Student: Let's begin with the surface. The target is D,D-heptose 1,7-bisphosphate phosphatase from Sphingomonadaceae, and the binder, a nanobody, covers a patch made mostly of loops, with parts of helices and one strand. Here are the two sequences, each numbered sequentially along its chain as shown.
Target: MPKKVAFLDRDGVINVDIGYLHRVEDLAYLPNALAGAARLVDLGYALVVTTNQSGIGRGFYDAAAFETLMHRIGADFARNGAPLLAVYHCPHLPEAGCSCRKPSPGMLLQAAREQDIDLAASVMIGDKMSDLEAARAAGVGRGILIGSQGIEQLGSNETAVPDLVAAADWMEARDGHQIGAMDALKQLRD
Starting nanobody: QVQLQESGGGLVQAGGSLRLSCAVSGIIVSYADMYWYRQAPGKQRELVAIIFSNGRTNYADSAKGRFTISRDNTKNTVYLQMDNLKPEDTAVYYCNAEYDDRDYWGQGTQVTVSS
What does the patch offer?

Tutor: Some grease, some exposed backbone and a lot of charge. One thing to keep in mind: the structures and the binding outcomes we discuss all come from a prediction model, and none has been measured. In the starting model, binder CDR2 lies near target G19, Y20 and F60: F52 packs on G19 and Y20, I50 on F60, and R56 hydrogen-bonds to the backbone of I18. Binder Y35 and Y37 both hydrogen-bond, to target Y20 and R58 respectively. CDR3 handles most of the charge. Binder E98 pairs with target R58 and R101, D101 with R101, and R102 with E133. Binder D100 hydrogen-bonds at M129 and S130 but sits close to the acidic E133, and D103 rests on P94 beside E95, another acid.

Student: Take N58I first. Binder N58, in CDR2, has no steady contact with the target. What does the substitution do?

Tutor: The predicted effect is positive, so the template now carries I58. The isoleucine has no steady target contact either, so the contacts don't explain the gain.

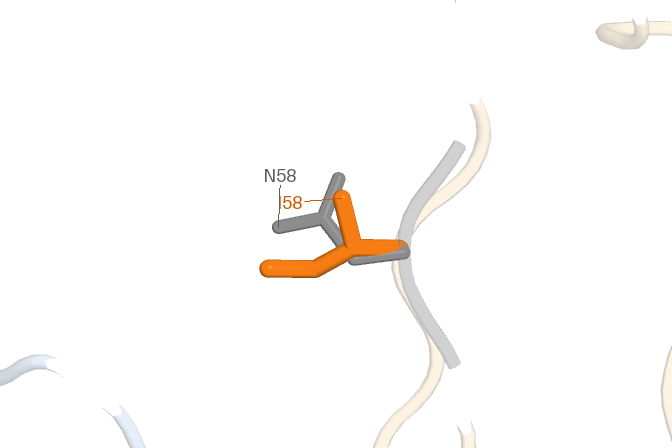
Close-up of N58I, with the old side chain in gray and the new one in orange; no target residue is close enough to be drawn. Each close-up shows one of several predicted models, with close polar atoms joined by dashes; only those that persist from model to model count as bonds in the text.

Student: Next is D103V, in CDR3. The old aspartate packs on target P94, with its negative charge close to target E95.

Tutor: This substitution is predicted to boost binding, and V103 joins the template. The valine packs on both P94 and E95, and the neighboring binder W105 now packs on E95 and hydrogen-bonds to it. A likely reason is that an uncharged side chain removes the repulsion between two acids.

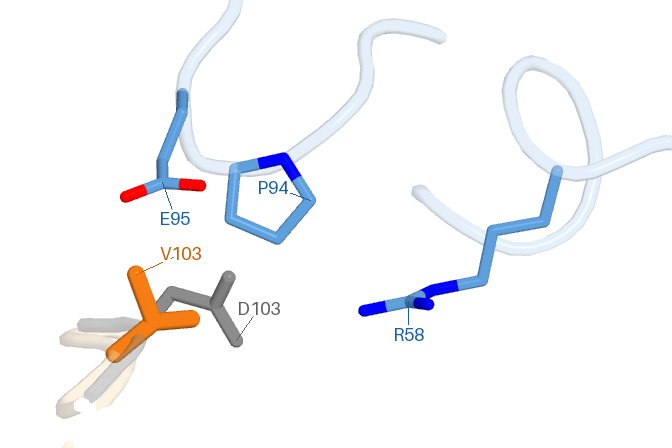
Close-up of D103V, with target residues R58, P94 and E95.

Student: Now a triple mutant: S53R, I58E and V103D. S53 and I58 have no steady target contact, while V103 packs on target P94 and E95.

Tutor: The predicted effect is negative, and the template stays as it was. R53 does form salt bridges with target D17 and D127, though it also lies near the like-charged K128. E58 touches nothing steadily. D103 is back beside E95, and both W105 contacts with E95 are gone. The returning acid probably contributes, since the previous mutant tested that same exchange in reverse, but I58E could matter too.

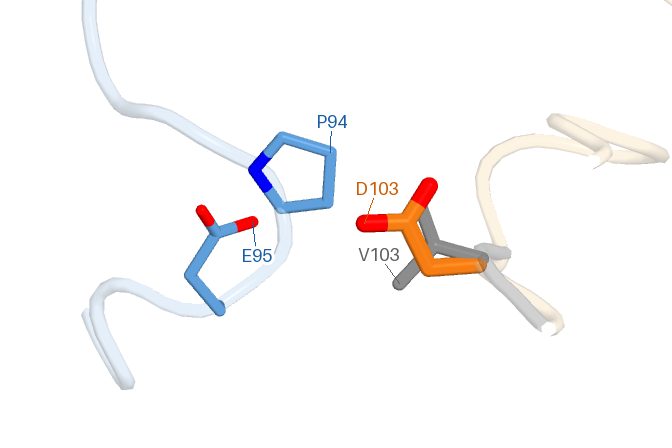
Close-up of V103D, with target residues P94 and E95.

Student: What about D33N, S53R and D100N together? D33 and S53 make no steady contact. D100 hydrogen-bonds to S130 and to the backbone of M129 and S130, packs on both residues, and sits near E133.

Tutor: Together they are predicted to boost binding, and all three enter the template. R53 forms salt bridges with target D17 and D127 and adds a hydrogen bond to Q149, still with K128 nearby. N100 keeps less than D100 had, only the packing on M129 and the hydrogen bond to its backbone. N33 has no steady contact, and binder E98 loses its salt bridge with R58 but keeps the one with R101. The new salt bridges may be what helps, but nothing here separates the three substitutions.

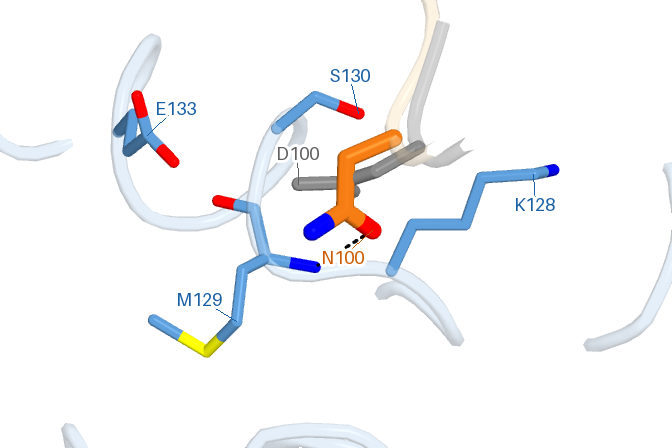
Close-up of D100N, with target residues K128, M129, S130 and E133.

Student: Then Y31H, D101H and V103F. In the template, Y31 packs on target Q149 and V103 on P94 and E95. D101 has a salt bridge and a backbone hydrogen bond to R101, hydrogen bonds to N52 and S130, and packing on S130, despite the acidic D131 nearby.

Tutor: The predicted effect is strongly negative, so the template is unchanged. The model doesn't place this mutant reliably, which leaves no new contacts to read. One plausible factor is that histidine lacks the negative charge D101 offers to R101, but the three substitutions can't be told apart.

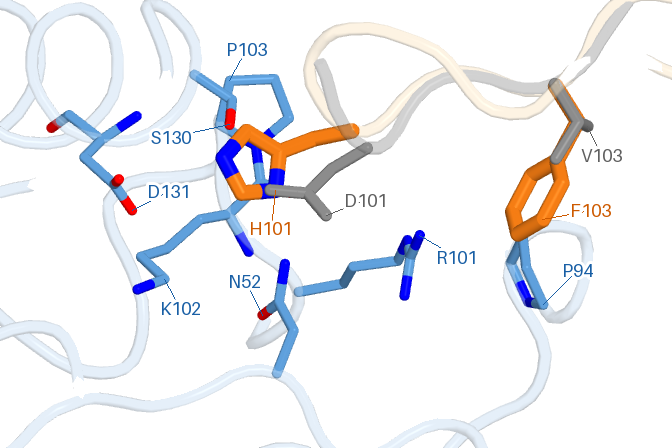
Close-up of D101H and V103F, laid onto the earlier design's pose, with target residues N52, P94, R101, K102, P103, S130 and D131.

Student: And Y31Q, N100V and V103R? Y31 still packs on Q149, N100 packs on M129 and hydrogen-bonds to its backbone, and V103 sits against P94 and E95.

Tutor: This mutant is predicted to diminish binding by a wide margin, and the template holds. Again there is no dependable pose to compare. A valine side chain cannot hydrogen-bond to the M129 backbone as N100 does, which may be part of the cost, though the blame remains shared.

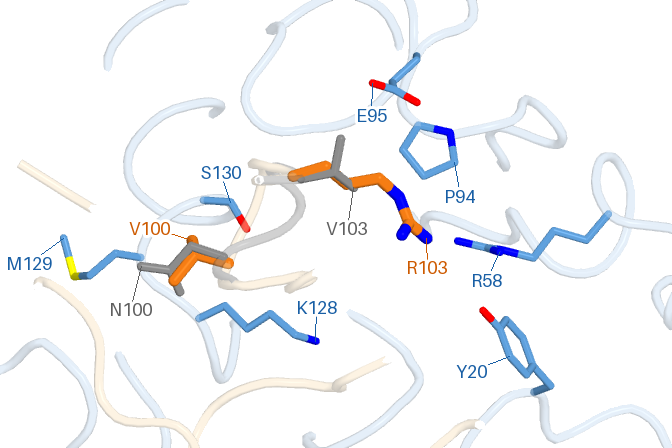
Close-up of V103R and N100V, laid onto the earlier design's pose, with target residues Y20, R58, P94, E95, K128, M129 and S130.

Student: A single substitution now, F52W. F52 packs on target G19 and Y20.

Tutor: Binding is predicted to fall sharply, and F52 stays in the template. Yet W52 packs on the same two residues, and binder N54 even gains a hydrogen bond to the backbone of D17. The listed contacts don't explain the loss. Tryptophan's extra bulk may fit poorly here, but that is only a guess.

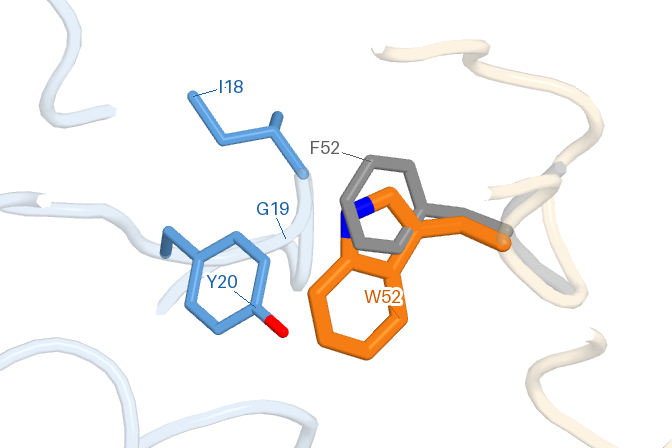
Close-up of F52W, with target residues I18, G19 and Y20.

Student: How about R53Y? The arginine has salt bridges with target D17 and D127 and a hydrogen bond to Q149, with K128 close by.

Tutor: The predicted effect is negative, and R53 is retained. Y53 packs on D17 and hydrogen-bonds to it, and N54 again reaches the D17 backbone. What disappears is the pairing with two acids, which a neutral tyrosine can't replace. That is the probable reason.

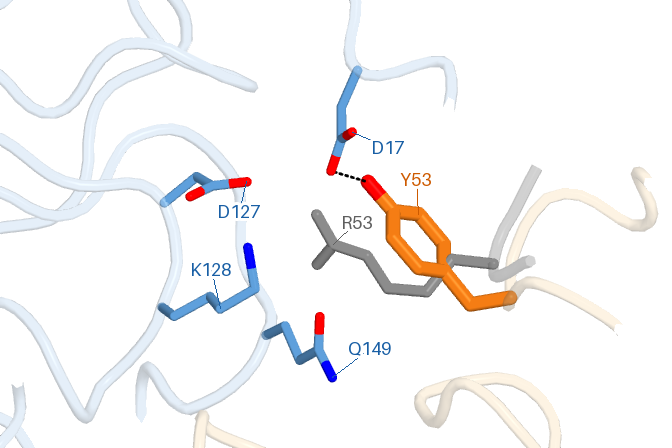
Close-up of R53Y, with target residues D17, D127, K128 and Q149.

Student: Next come Y35F, F52H and N100V. Y35 hydrogen-bonds to target Y20 and packs on R58, F52 packs on G19 and Y20, and N100 holds M129.

Tutor: A large loss is predicted, and the template is kept. The new side chains have no trustworthy placement. Phenylalanine lacks the hydroxyl group that lets Y35 hydrogen-bond to Y20, so that bond is probably lost, but all three positions changed at once.

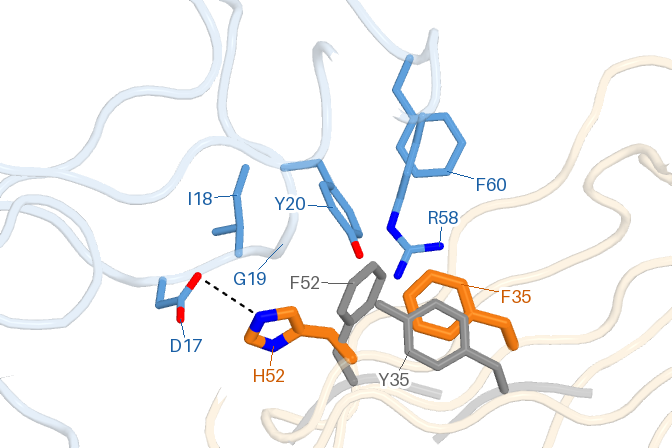
Close-up of F52H and Y35F, with target residues D17, I18, G19, Y20, R58 and F60.

Student: And R56N alone? In the current template, R56 hydrogen-bonds to the backbone of target I18 and G19.

Tutor: The predicted effect is neutral, about the same as before, so R56 remains in the template. N56 keeps the hydrogen bond to the I18 backbone and gives up the one to G19. The shorter polar side chain still does part of the job, which may be why little changes.

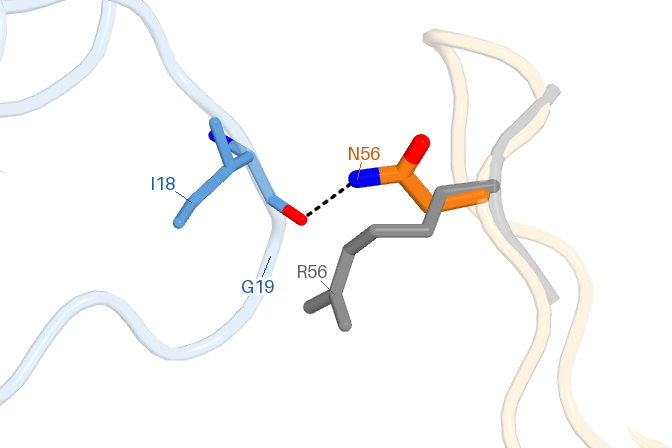
Close-up of R56N, with target residues I18 and G19.

Student: Now Y35H, F52W and N100R, replacing the same three contacts: Y35 with Y20 and R58, F52 with G19 and Y20, and N100 with M129.

Tutor: This combination is predicted to diminish binding greatly, and none of it is carried forward. No reliable interface comes out of the model. F52W was already strongly negative alone, so it may account for much of the result, and the other two can't be judged separately.

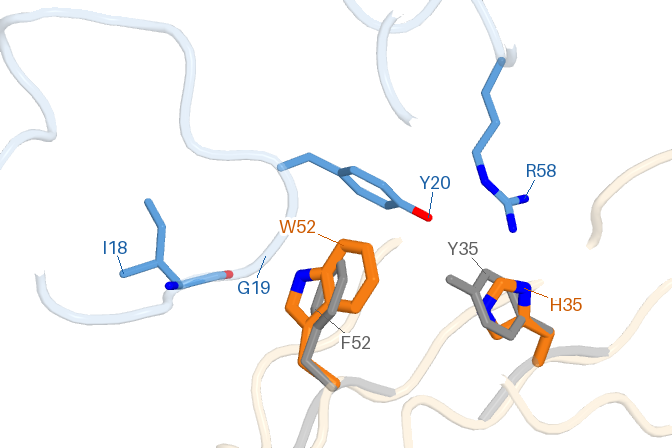
Close-up of F52W and Y35H, laid onto the earlier design's pose, with target residues I18, G19, Y20 and R58.

Student: What of R53I, D101I and R102Q? R53 pairs with D17 and D127 and hydrogen-bonds to Q149. D101 pairs with R101 and hydrogen-bonds to N52 and S130. R102 has a salt bridge with E133 and packs on P103.

Tutor: The predicted effect is strongly negative, and the template does not move. The model gives no confident placement for the new residues. All three substitutions swap a charged side chain for a neutral one, so the likely cause is the loss of salt bridges, without saying which matters most.

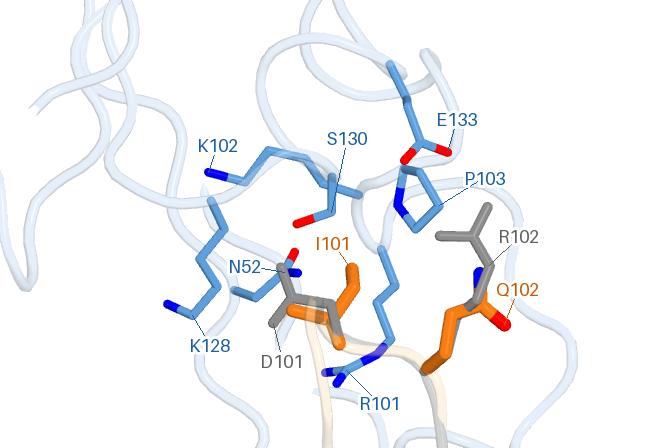
Close-up of D101I and R102Q, laid onto the earlier design's pose, with target residues N52, R101, K102, P103, K128, S130 and E133.

Student: Then N100T by itself. N100 packs on target M129 and hydrogen-bonds to its backbone.

Tutor: It is predicted to diminish binding, so N100 stays. T100 hydrogen-bonds to the backbone of both M129 and S130, one more than before, but no longer packs on M129. That lost packing may be the cost.

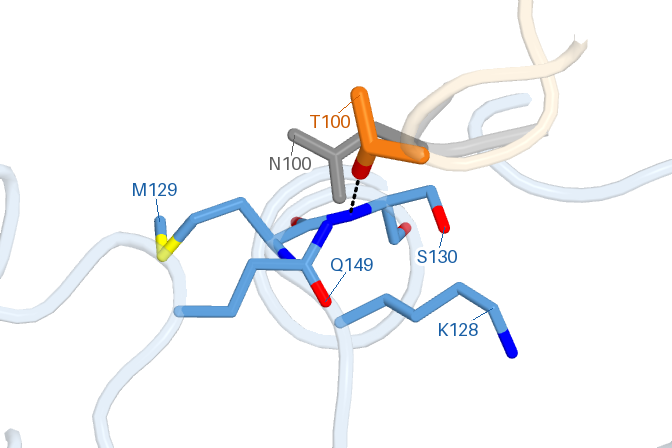
Close-up of N100T, with target residues K128, M129, S130 and Q149.

Student: Consider N54F, E98L and N100E. N54 makes only slight contact with target D17 and I18, E98 has a salt bridge with R101, and N100 holds M129.

Tutor: Predicted binding drops a long way, and the template survives intact. With no settled pose, new contacts can't be described. Leucine has no charge to offer R101, a probable part of the loss, though the other two substitutions may contribute.

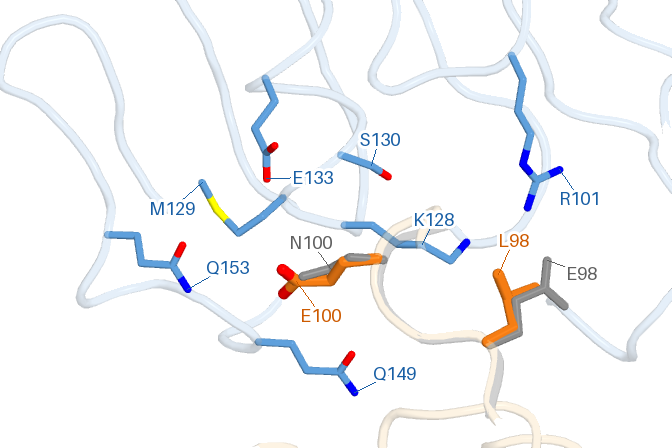
Close-up of E98L and N100E, laid onto the earlier design's pose, with target residues R101, K128, M129, S130, E133, Q149 and Q153.

Student: And R53S, R56I and N100D? These replace the R53 salt bridges to D17 and D127, the R56 hydrogen bonds to the I18 and G19 backbone, and N100's hold on M129.

Tutor: The predicted effect is negative, and large; the template is unaltered. S53 has no steady contact, and I56 only grazes I18. D100 hydrogen-bonds to S130 and to the backbone of M129 and S130, and packs on S130, but it is again near E133. Binder E98 regains its salt bridge with R58, which evidently doesn't compensate. Losing the R53 charge pairs is a likely contributor, not a proven sole cause.

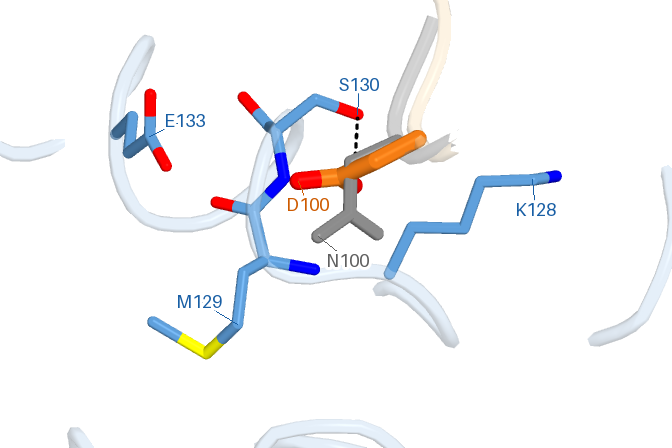
Close-up of N100D, with target residues K128, M129, S130 and E133.

Student: Next, N33D, N54S and R56K. N33 has no steady contact, N54 brushes D17 and I18, and R56 hydrogen-bonds to the I18 and G19 backbone.

Tutor: Binding is predicted to weaken, and the template stands. D33 still touches nothing steadily, and S54 only brushes D17. K56 packs on I18 and hydrogen-bonds to its backbone. There are even new salt bridges, from binder E98 to R58 and from D101 to K128. The contacts don't account for the loss.

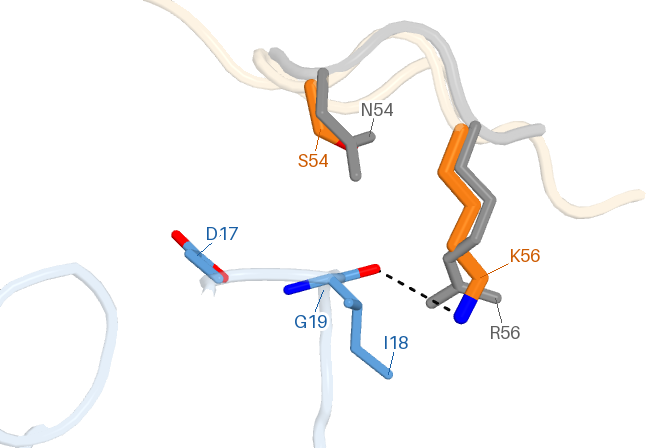
Close-up of R56K and N54S, with target residues D17, I18 and G19.

Student: How do V29F, F52L and R56N fare together? V29 has no steady contact, F52 packs on G19 and Y20, and R56 hydrogen-bonds to the I18 and G19 backbone.

Tutor: They are predicted to boost binding, and all three join the template. L52 packs only on G19, N56 barely reaches I18, and F29 has no steady contact. Meanwhile binder I58 now packs on Y20 and F60, while L47 lets go of F60. The smaller leucine may leave room for I58. R56N alone was neutral, but V29F and F52L aren't separated.

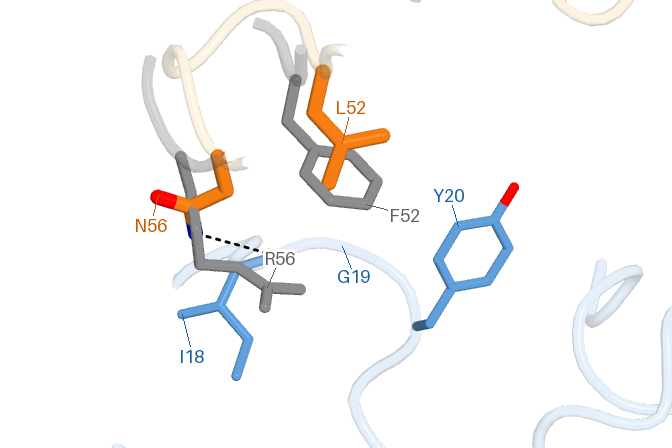
Close-up of F52L and R56N, with target residues I18, G19 and Y20.

Student: And N54L, I58T and D101S? N54 touches D17 and I18 lightly, I58 packs on Y20 and F60, and D101 has its salt bridge with R101 and its hydrogen bonds to N52, S130 and R101.

Tutor: A strongly negative effect is predicted, and the template is kept. L54 only skims D17, and T58 has no steady contact. S101 keeps the hydrogen bonds but loses the salt bridge and the packing on S130. Elsewhere, R53 loses its pairing with D127 and R102 its packing on P103. Serine's missing charge probably hurts, but so might the lost I58 packing.

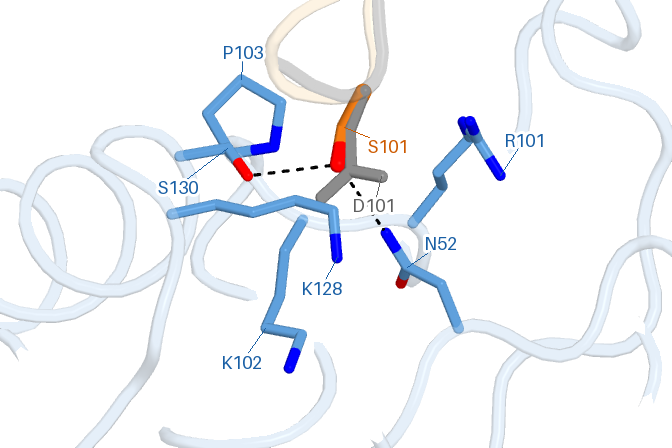
Close-up of D101S, with target residues N52, R101, K102, P103, K128 and S130.

Student: So which design stands at the end?

Tutor: The template that came out of V29F, F52L and R56N. It also carries D33N, S53R, N58I, D100N and D103V, and is predicted to bind far better than the starting nanobody.
Final nanobody: QVQLQESGGGLVQAGGSLRLSCAVSGIIFSYANMYWYRQAPGKQRELVAIILRNGNTIYADSAKGRFTISRDNTKNTVYLQMDNLKPEDTAVYYCNAEYNDRVYWGQGTQVTVSS

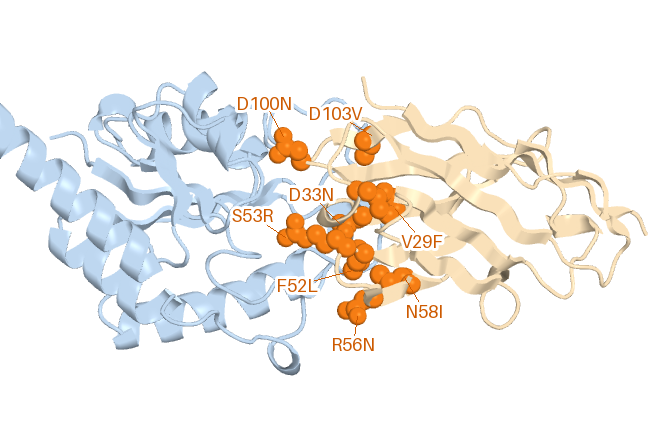
The whole final complex, with the target in pale blue, the binder in pale orange, and the side chains that differ from the start as orange spheres.

Student: What, then, does this target want from a binder?

Tutor: The predictions favor charges matched to their partners. At position 53, a positive side chain suits target D17 and D127: arginine did better than tyrosine in a direct comparison. At 101, an acid faces R101, and every mutant that removed it lost heavily, though always alongside other substitutions. E98 and R102, which pair with R101 and E133, look worth keeping on the same shared evidence.

Student: And where is charge a poor choice?

Tutor: At 103, beside target E95. Valine is favored over aspartate there, and it lets W105 engage E95. Phenylalanine and arginine appeared only in losing combinations. At 100, asparagine is the best supported choice: it packs on M129 and hydrogen-bonds to its backbone. Threonine did worse alone, while aspartate, glutamate, valine and arginine lost only in company.

Student: And the greasy side of the patch?

Tutor: Position 52 wants a hydrophobic side chain of moderate size near G19. Avoid tryptophan; leucine came in with a winning set, so its own share is unknown. Isoleucine at 58 is favored over asparagine, and in the final model it packs on Y20 and F60 alongside I50. Keep Y35 for its contacts with Y20 and R58, and Y31 against Q149, though neither was tested alone. Position 56 is forgiving, at least between arginine and asparagine. Finally, don't just count contacts: some mutants gained salt bridges or hydrogen bonds and were still predicted to bind less well.